Edits to a minibinder against an archaeal PIN domain protein

The target was a PIN domain-containing protein from Archaea: MIAIDASALACFLLKEEGWREVGEALKEGALSPDLVLKEVSNAILKRFRRGEMSKEEVDAALQALSALTGRALKVEEETKYVEEAIKVAMDRGLTVFDAVYIVFSKGKNLRLMTADDRQAKAASEEGVEVRLIQAKR

The starting minibinder was: MTEEEKEKILEVIRQYMKEHPDAKKDLDKAERIISDKVLVLAVEEGIDMFDALDYVEEQIELLKQ

The two are predicted to dock like this:
Amino acid sequence: MIAIDASALACFLLKEEGWREVGEALKEGALSPDLVLKEVSNAILKRFRRGEMSKEEVDAALQALSALTGRALKVEEETKYVEEAIKVAMDRGLTVFDAVYIVFSKGKNLRLMTADDRQAKAASEEGVEVRLIQAKR
Amino acid sequence: MTEEEKEKILEVIRQYMKEHPDAKKDLDKAERIISDKVLVLAVEEGIDMFDALDYVEEQIELLKQ
């Protein structure tokens, strides 16, 4: 079992480089704060707005996200992590959103899977073991 | 996966190719969309999601050859 953030989950849904490694983790079971659903959806929307995805690609990815949730991906309410996350965000120069995944992983005693180098560095500095997916561009 | 399950996945692929006559010009895009559709199918039909995604990759790779 592993904690997963939005960057890694988006990598899987969009079949970006490294997506199969994320798929292996999902097969064994992944856990995340429910914030991840909003963040992945926003990441997909950003790609659409940049012209990197068609409307059909967006629709398919969001339907796949819905199918994963409650099965391979289990989510928990983020709210109890927010206060500690604010402290970590201040200390590390992160958004509260990024810090929530770190605090969540810490509280669950789980590794954090991420495709974001900055997130991986910050998580490591907080004593969280990291699985960095080498998703590019 | 059973042969019946494989046929359901093949039908998703065939339907996509029918709807997108130029799909072979960008098979990476086709694979992304088909994979996501097959994930939904797998949930609906009780097919192992990752076995289904592996089958899609195999079928798309045959089209690249």

All structures and binding effects described here, however plausible, were computed and not measured.

1. The first variant changed arginine 32 to lysine and valine 40 to glutamine, both on the binder's second helix. Arg32 had formed a salt bridge with target Glu57, and Val40 had packed against target Gln63 and Ala67. The complex was predicted to be less stable, so the starting design remained the parent, the best design so far. Lys32 lay against target Lys15 instead of pairing with Glu57, Gln40 kept only Gln63, and binder Leu39 left target Leu68. Either edit could have been responsible.

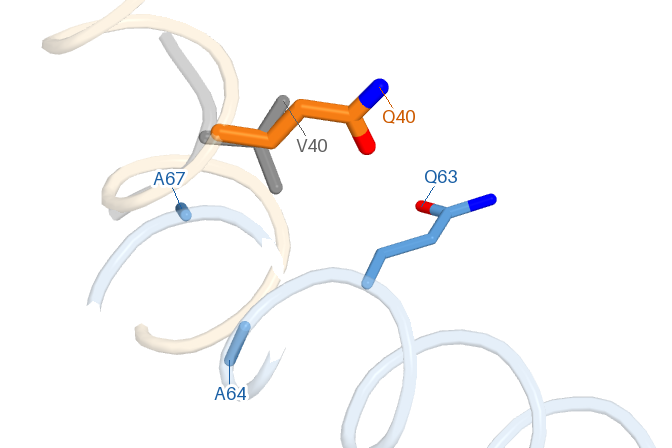
Valine 40 to glutamine near target Gln63, Ala64 and Ala67, with the old side chain gray, the new one orange and target residues blue. Here and below, any dashes link polar atoms that lie close in one sampled model; some don't hold up in repeat predictions, and the text doesn't count them.

2. Next came valine 40 to leucine alone, at the same contact with target Gln63 and Ala67. Predicted binding decreased, and the edit was dropped. Leu40 reached Ala67 but lost Gln63. Both side chains are hydrophobic, so the difference probably lay in how their shapes fitted the target helix.

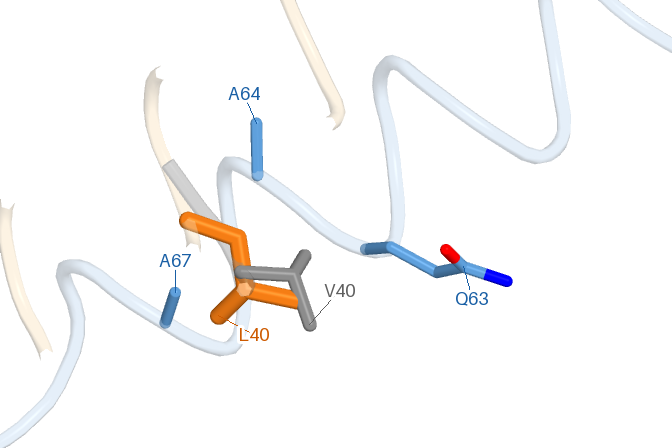
Valine 40 to leucine beside target Gln63, Ala64 and Ala67.

3. Lysine 37 to arginine altered a second-helix residue that had made no consistent contact with the target. Carrying this edit, the binder was expected to bind about as well as the parent, which was kept. Arg37 did form a salt bridge with target Glu56, but an exposed ion pair may repay little more than the cost of displacing water.

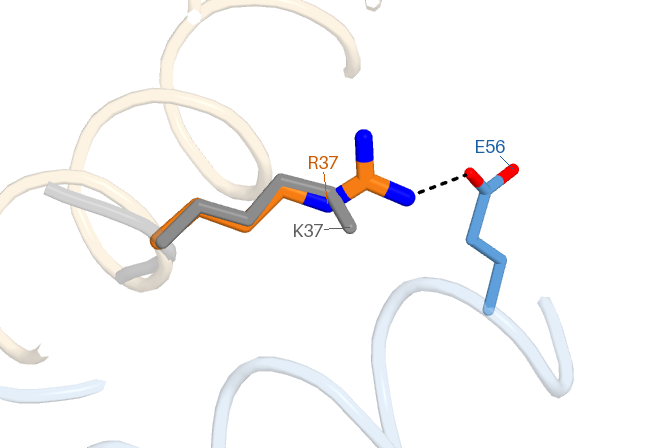
Lysine 37 to arginine near target Glu56.

4. Lysine 29 to glutamate reversed the charge of a second-helix residue that had rested on target Glu57. The modelled complex was about as stable as before, and the parent stood. Glu29 hydrogen-bonded to target Ser54 and stayed against Glu57 despite their like charges, while binder Leu39 lost target Leu68. The new bond may have offset the repulsion, or the position may simply have mattered little.

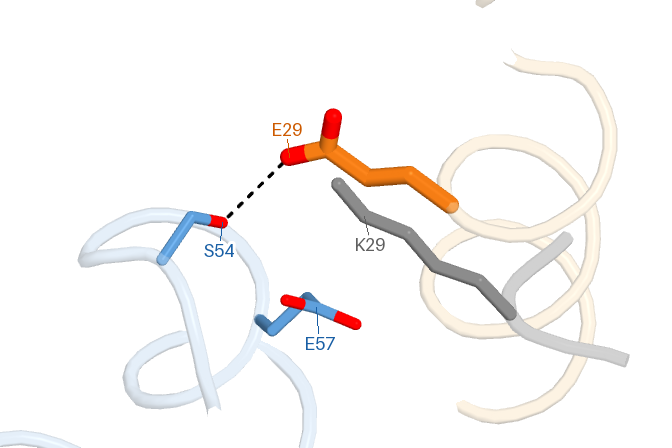
Lysine 29 to glutamate with target Ser54 and Glu57.

5. This variant paired glutamine 15 to glutamate, in the first helix, with leucine 39 to phenylalanine, in the second. Gln15 had no lasting target contact, and Leu39 had packed against target Leu68. Computed binding showed no real change, and neither edit was kept. Glu15 stayed clear of the target, Phe39 spread over target Phe12, Ala64 and Leu68, and binder Met49 also reached Phe12. The patch evidently had room for a ring, though the added packing brought no apparent benefit.

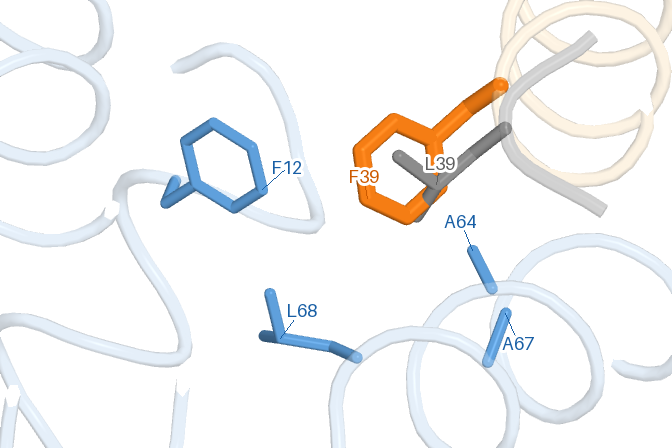
Leucine 39 to phenylalanine among target Phe12, Ala64, Ala67 and Leu68.

6. Phenylalanine 50 to tyrosine added a hydroxyl to a third-helix ring that had lain against target Phe12, Gly23 and Lys27. With it, the binder was predicted to bind less well than the parent, and it was set aside. Tyr50 gave up those partners for target Glu24, although binder Asp48 picked up Lys27. The longer, more polar side chain probably could not settle close to the helix around Gly23.

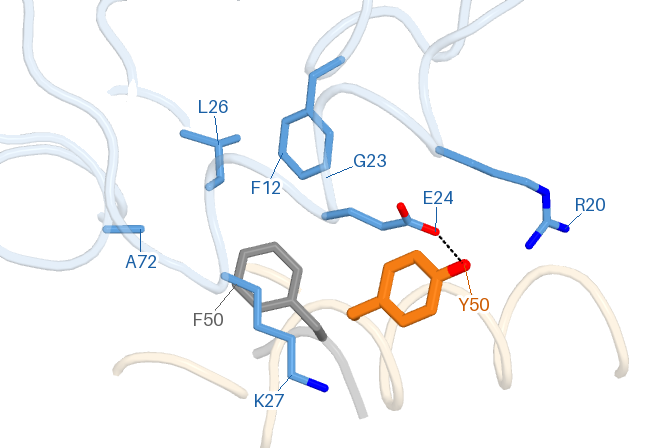
Phenylalanine 50 to tyrosine near target Phe12, Gly23, Glu24 and Lys27.

7. Two edits came together: histidine 20 to tyrosine, in the loop after the first helix, and serine 35 to asparagine, in the second helix. His20 had hydrogen-bonded to target Glu56, and Ser35 had touched target Lys15. The complex was predicted to be more stable, and this variant became the parent. Tyr20 packed against Glu56, while Asn35 had no firm contact. Binder Leu39 lost target Leu68, and binder Glu57 lost its salt bridge to target Arg20. The contacts did not readily explain the gain, and this variant alone could not assign it to either edit.

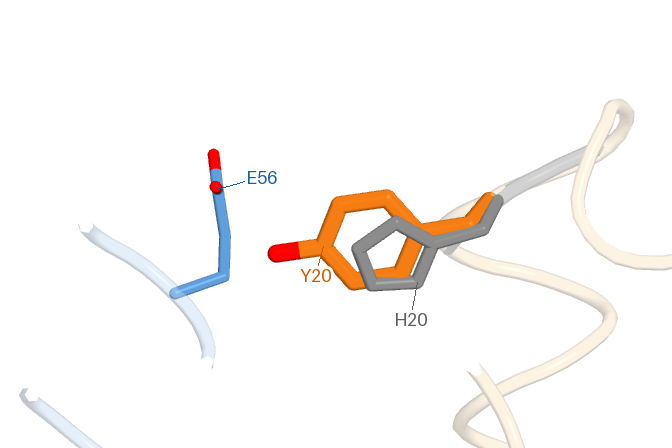
Histidine 20 to tyrosine at target Glu56, with the old binder laid onto the new pose.

8. Tyrosine 20 to histidine replaced the ring packed against target Glu56 with the original residue, leaving Asn35 in place. Computed binding decreased, so Tyr20 stayed. His20 regained its hydrogen bond, but the binder shifted, bringing its Glu19 near the like-charged Glu56. Binder Glu31 paired with target Lys15, while binder Asp36, Val40 and Asp48 lost links to target Ala61, Ala67 and Lys27, respectively. This reversal isolated a contribution from tyrosine, whose longer reach may have let the loop meet Glu56 in a better overall pose.

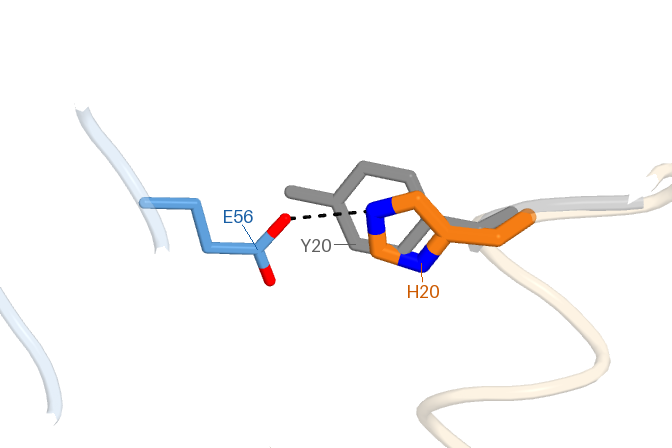
Tyrosine 20 to histidine at target Glu56, with the old binder laid onto the new pose.

9. Phenylalanine 50 to tyrosine was tried on the current parent, where Phe50 lay along target Trp19, Arg20, Gly23, Glu24 and Lys27. The binder carrying it was modelled as the weaker one, and the parent was retained. Tyr50 held only Arg20, by packing and a hydrogen bond, and the binder moved. Its second helix made new contacts with target Lys15, Ala60 and Gln63 but lost others, including Leu39 against target Phe12. Again, the hydroxyl seemed to cost the ring its broad seat on the helix.

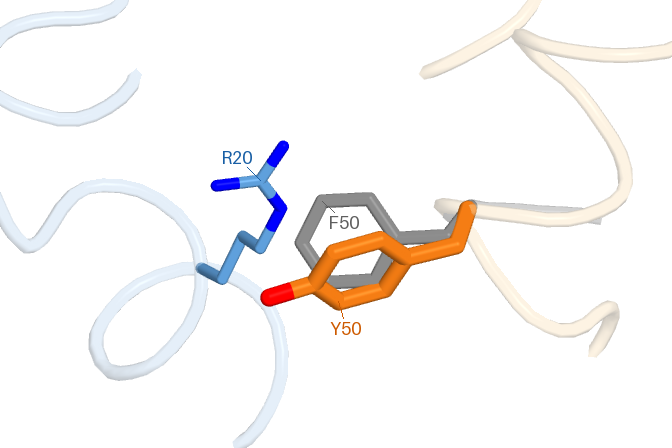
Phenylalanine 50 to tyrosine at target Arg20, with the old binder laid onto the new pose.

10. Phenylalanine 50 to isoleucine put a smaller, branched side chain on that same stretch from target Trp19 to Lys27. The predicted complex was more stable, and the edit was carried forward. Ile50 kept Trp19, Arg20, Gly23 and Glu24, leaving Lys27 to binder Asp48. Binder Met49 reached target Leu26, and binder Glu57 recovered its salt bridge with target Arg20. A compact nonpolar residue over Gly23 probably let the neighbouring residues settle closer.

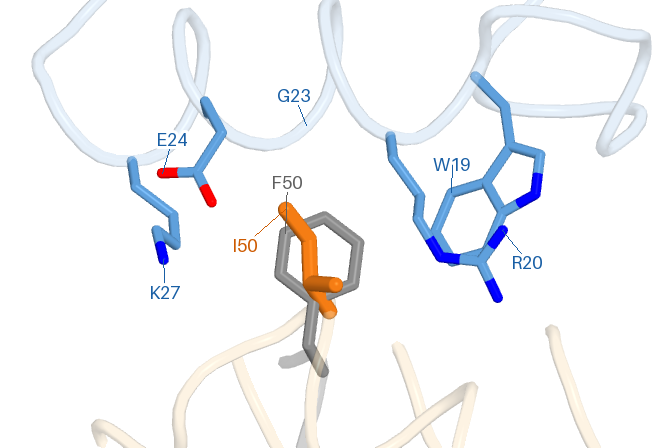
Phenylalanine 50 to isoleucine against target Trp19, Arg20, Gly23, Glu24 and Lys27.

11. Aspartate 36 to phenylalanine changed the middle of the second helix, where Asp36 had touched target Ala60, Ala61 and Ala64 and hydrogen-bonded to the Ala61 backbone. Predicted binding increased, making this the new parent. Phe36 kept the alanines and extended to target Leu13, Leu14 and Met53. Binder Tyr20 packed on and hydrogen-bonded to target Glu56, and binder Met49 traded target Lys27 for Phe12, though the salt bridge from binder Glu57 lapsed. Filling a hydrophobic pocket, with no carboxylate to bury, probably outweighed the lost backbone bond.

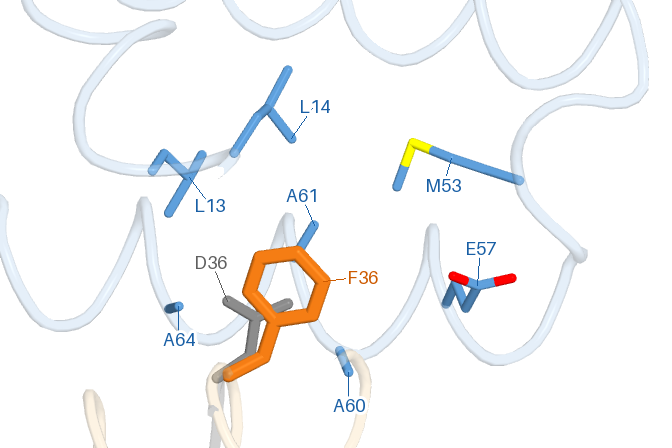
Aspartate 36 to phenylalanine among target Leu13, Leu14, Met53, Ala60, Ala61 and Ala64.

12. Isoleucine 33 to lysine placed a positive charge one turn earlier, where Ile33 had packed against target Glu56 and Glu57. With this edit the binder was predicted to be impaired relative to the parent, which stayed. Lys33 touched only Glu57 and formed no salt bridge, and binder Tyr20 came away from Glu56. The site looked acidic, but isoleucine had probably been using the glutamates' carbon stems, which a flexible lysine covered less well.

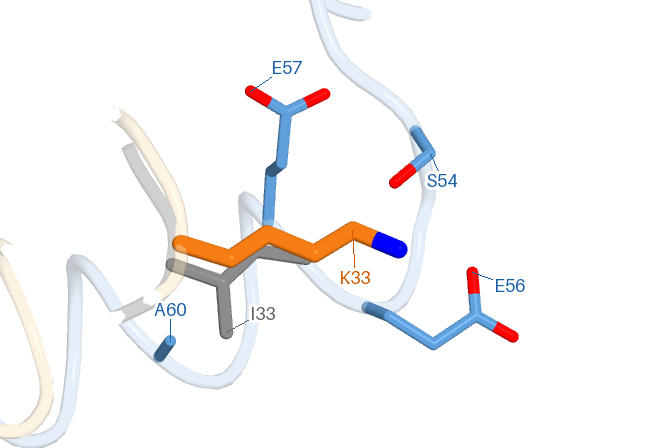
Isoleucine 33 to lysine near target Ser54, Glu56, Glu57 and Ala60.

13. Glutamate 44 to phenylalanine altered the far end of the second helix, where Glu44 had only grazed target Arg71. The complex was expected to be about as stable as before, and the edit was not adopted. Phe44 packed against target Ala67 and Arg71, while binder Tyr20 lost target Glu56. These changes may have cancelled, or a ring at the rim may have buried too little to matter.

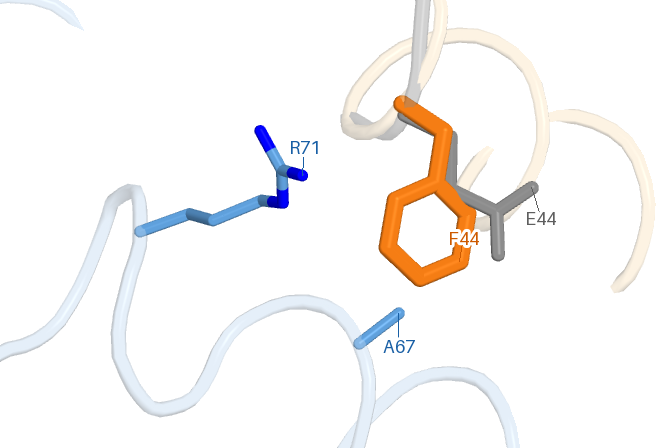
Glutamate 44 to phenylalanine beside target Ala67 and Arg71.

14. This variant combined asparagine 35 to leucine with valine 43 to glycine, both in the second helix. Asn35 had brushed target Lys15, and Val43 had packed against target Ala67 and Arg71, with a backbone hydrogen bond to the latter. Modelled binding decreased, and both edits were discarded. Leu35 packed on Lys15, whereas Gly43 kept only the backbone bond. Binder Tyr20 lost target Glu56, which paired with binder Lys29 instead, and the third helix added contacts with target Phe12 and Lys27. Glycine, which removes packing and tends to destabilize helices, was the likelier cause, although it was not tested alone.

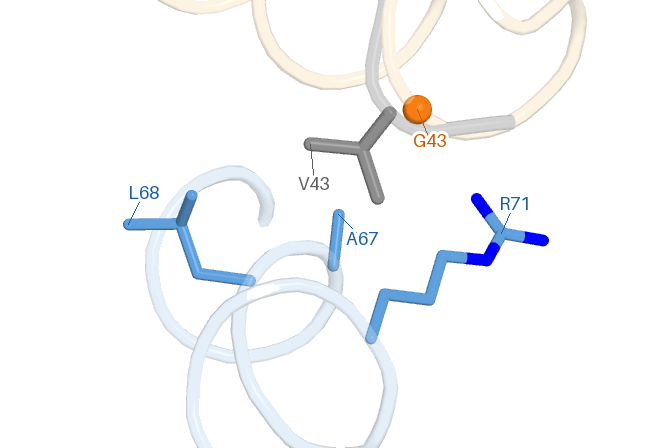
Valine 43 to glycine near target Ala67, Leu68 and Arg71.

15. Lysine 29 to proline replaced a residue that by now only skimmed target Ser54, Glu56 and Glu57. Carrying it, the binder was essentially unchanged in predicted binding, and the parent remained. Pro29 made no persistent contact, which suggested that the lysine had contributed little. Proline was probably tolerated because it sat near the start of the helix.

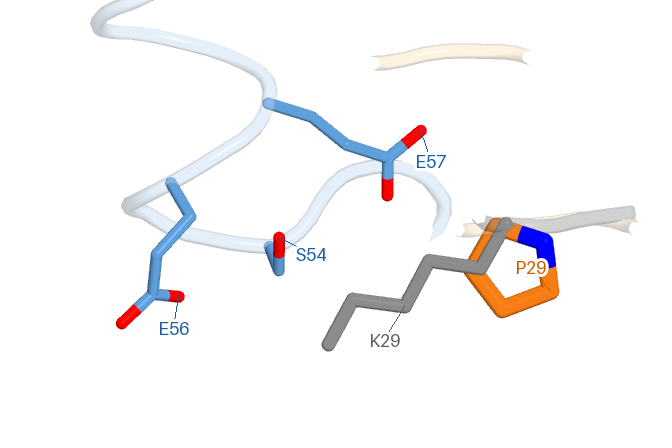
Lysine 29 to proline near target Ser54, Glu56 and Glu57.

16. Valine 40 to arginine was joined by methionine 49 to tryptophan, in the third helix. Val40 had contacted target Gln63, Ala64 and Ala67, and Met49 had contacted target Phe12 and Leu26. The computed complex was about as stable as the parent's, so neither edit went forward. Arg40 lost Ala64 but kept Gln63 and Ala67, hydrogen-bonding to the glutamine. Trp49 added target Lys27 and Ala72 and a hydrogen bond to the Gly23 backbone. Binder Arg32 packed on target Glu57, but binder Ile33, Asp48 and Ile50 each lost some packing, so gains and losses may have balanced.

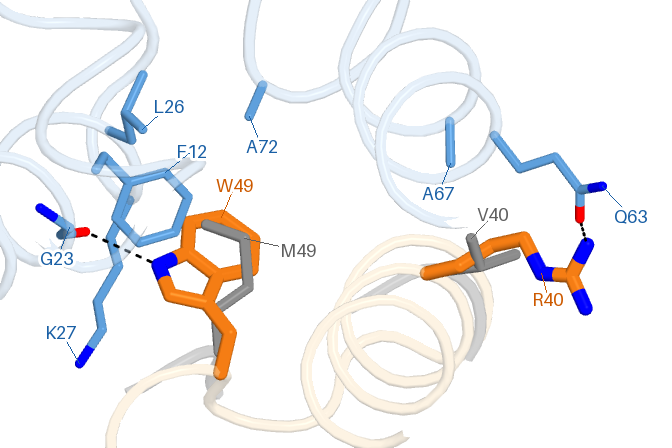
Methionine 49 to tryptophan and valine 40 to arginine, with target Phe12, Gly23, Leu26, Lys27, Gln63, Ala67 and Ala72.

17. Lysine 29 to asparagine came with valine 43 to leucine. Lys29 had been at the fringe of target Ser54, Glu56 and Glu57, and Val43 had sat against target Ala67 and Arg71. No appreciable change in binding was predicted, and the parent was kept. Asn29 just reached Glu57, while Leu43 added target Leu68 but lacked the backbone bond to Arg71. Binder Phe36 lost target Met53 and, like binder Arg32, packed on Glu57. Leucine seemed an adequate substitute, presumably because it preserved the nonpolar packing.

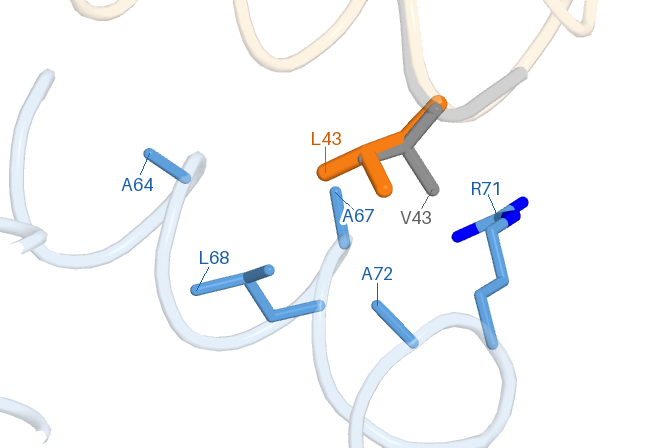
Valine 43 to leucine among target Ala64, Ala67, Leu68, Arg71 and Ala72.

18. Leucine 39 to valine shortened a side chain that had packed against target Phe12 and Ala64. With valine there, the binder was expected to match the parent, which was not replaced. Val39 kept both partners and added target Leu68, while binder Lys29 paired with target Glu56 and binder Leu53 reached Phe12. Taken with the earlier phenylalanine, this suggested that the patch accepted hydrophobic residues of quite different sizes.

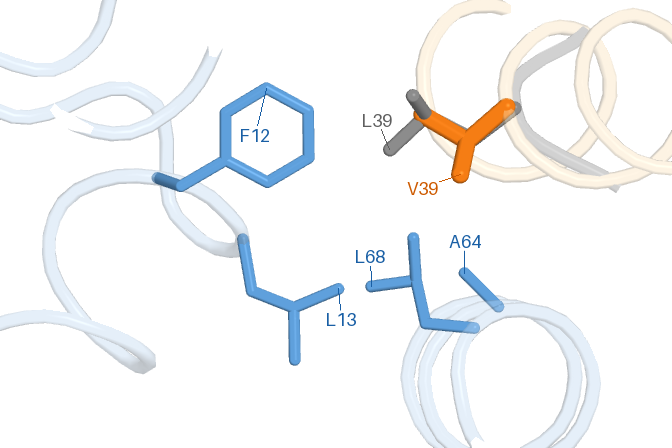
Leucine 39 to valine near target Phe12, Leu13, Ala64 and Leu68.

19. Tyrosine 20 to arginine replaced the loop residue that had both packed against and hydrogen-bonded to target Glu56. The complex was predicted to be about as stable as before, and Tyr20 was retained. The binder's Arg20 formed a salt bridge with Glu56, apparently a fair exchange. Both residues reach farther than histidine, which may be what this position needed.

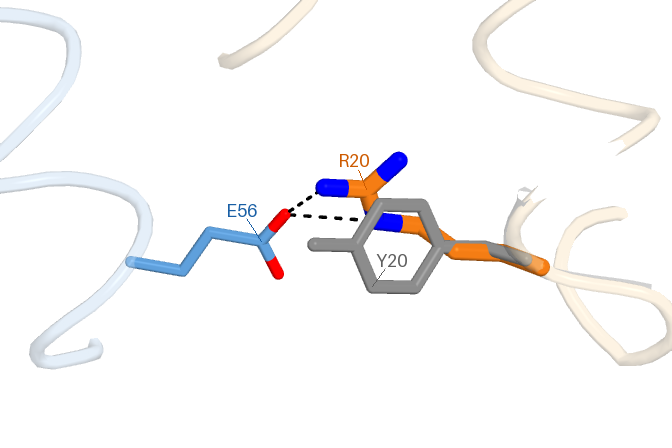
Tyrosine 20 to arginine at target Glu56.

The best design overall was variant 11, which carried histidine 20 to tyrosine, serine 35 to asparagine, aspartate 36 to phenylalanine and phenylalanine 50 to isoleucine. It was predicted to bind far better than the starting design, with a confidently modelled interface.

Its sequence was: MTEEEKEKILEVIRQYMKEYPDAKKDLDKAERIINFKVLVLAVEEGIDMIDALDYVEEQIELLKQ

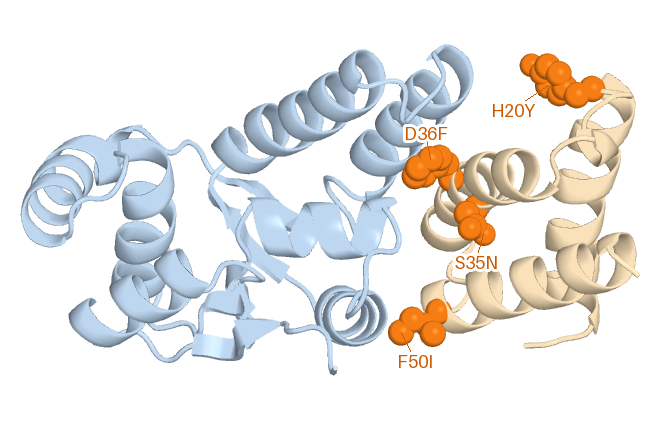
The whole final complex, with the target pale blue, the binder pale orange and the side chains that differ from the start as orange spheres.

Against this target, the predictions favored a well-fitted hydrophobic centre on the binder's second and third helices. Position 36 did better with phenylalanine than aspartate, filling the pocket of target Leu13, Leu14, Met53 and the nearby alanines. Position 50 did best with compact isoleucine over target Gly23. Ile33 supplied packing on target Glu56 and Glu57, and Val40 and Val43 covered the target helix from Gln63 toward Arg71. Positions 39 and 49, near target Phe12, appeared to accept a range of hydrophobic side chains, as 43 accepted leucine in a paired variant.

Around that centre, the models favored a long side chain at binder position 20, tyrosine or arginine, to meet target Glu56. The final design also held salt bridges from binder Arg32, Asp48 and Asp54 to target Glu57, Lys27 and Arg20, respectively, though none was tested alone. Position 29 was permissive, and extra contacts from 37 or 44 brought no predicted gain. The predictions argued against tyrosine at 50, lysine at 33, leucine at 40 and histidine at 20. Less certainly, because each came with a second edit, they also argued against lysine at 32, glutamine at 40 and glycine at 43.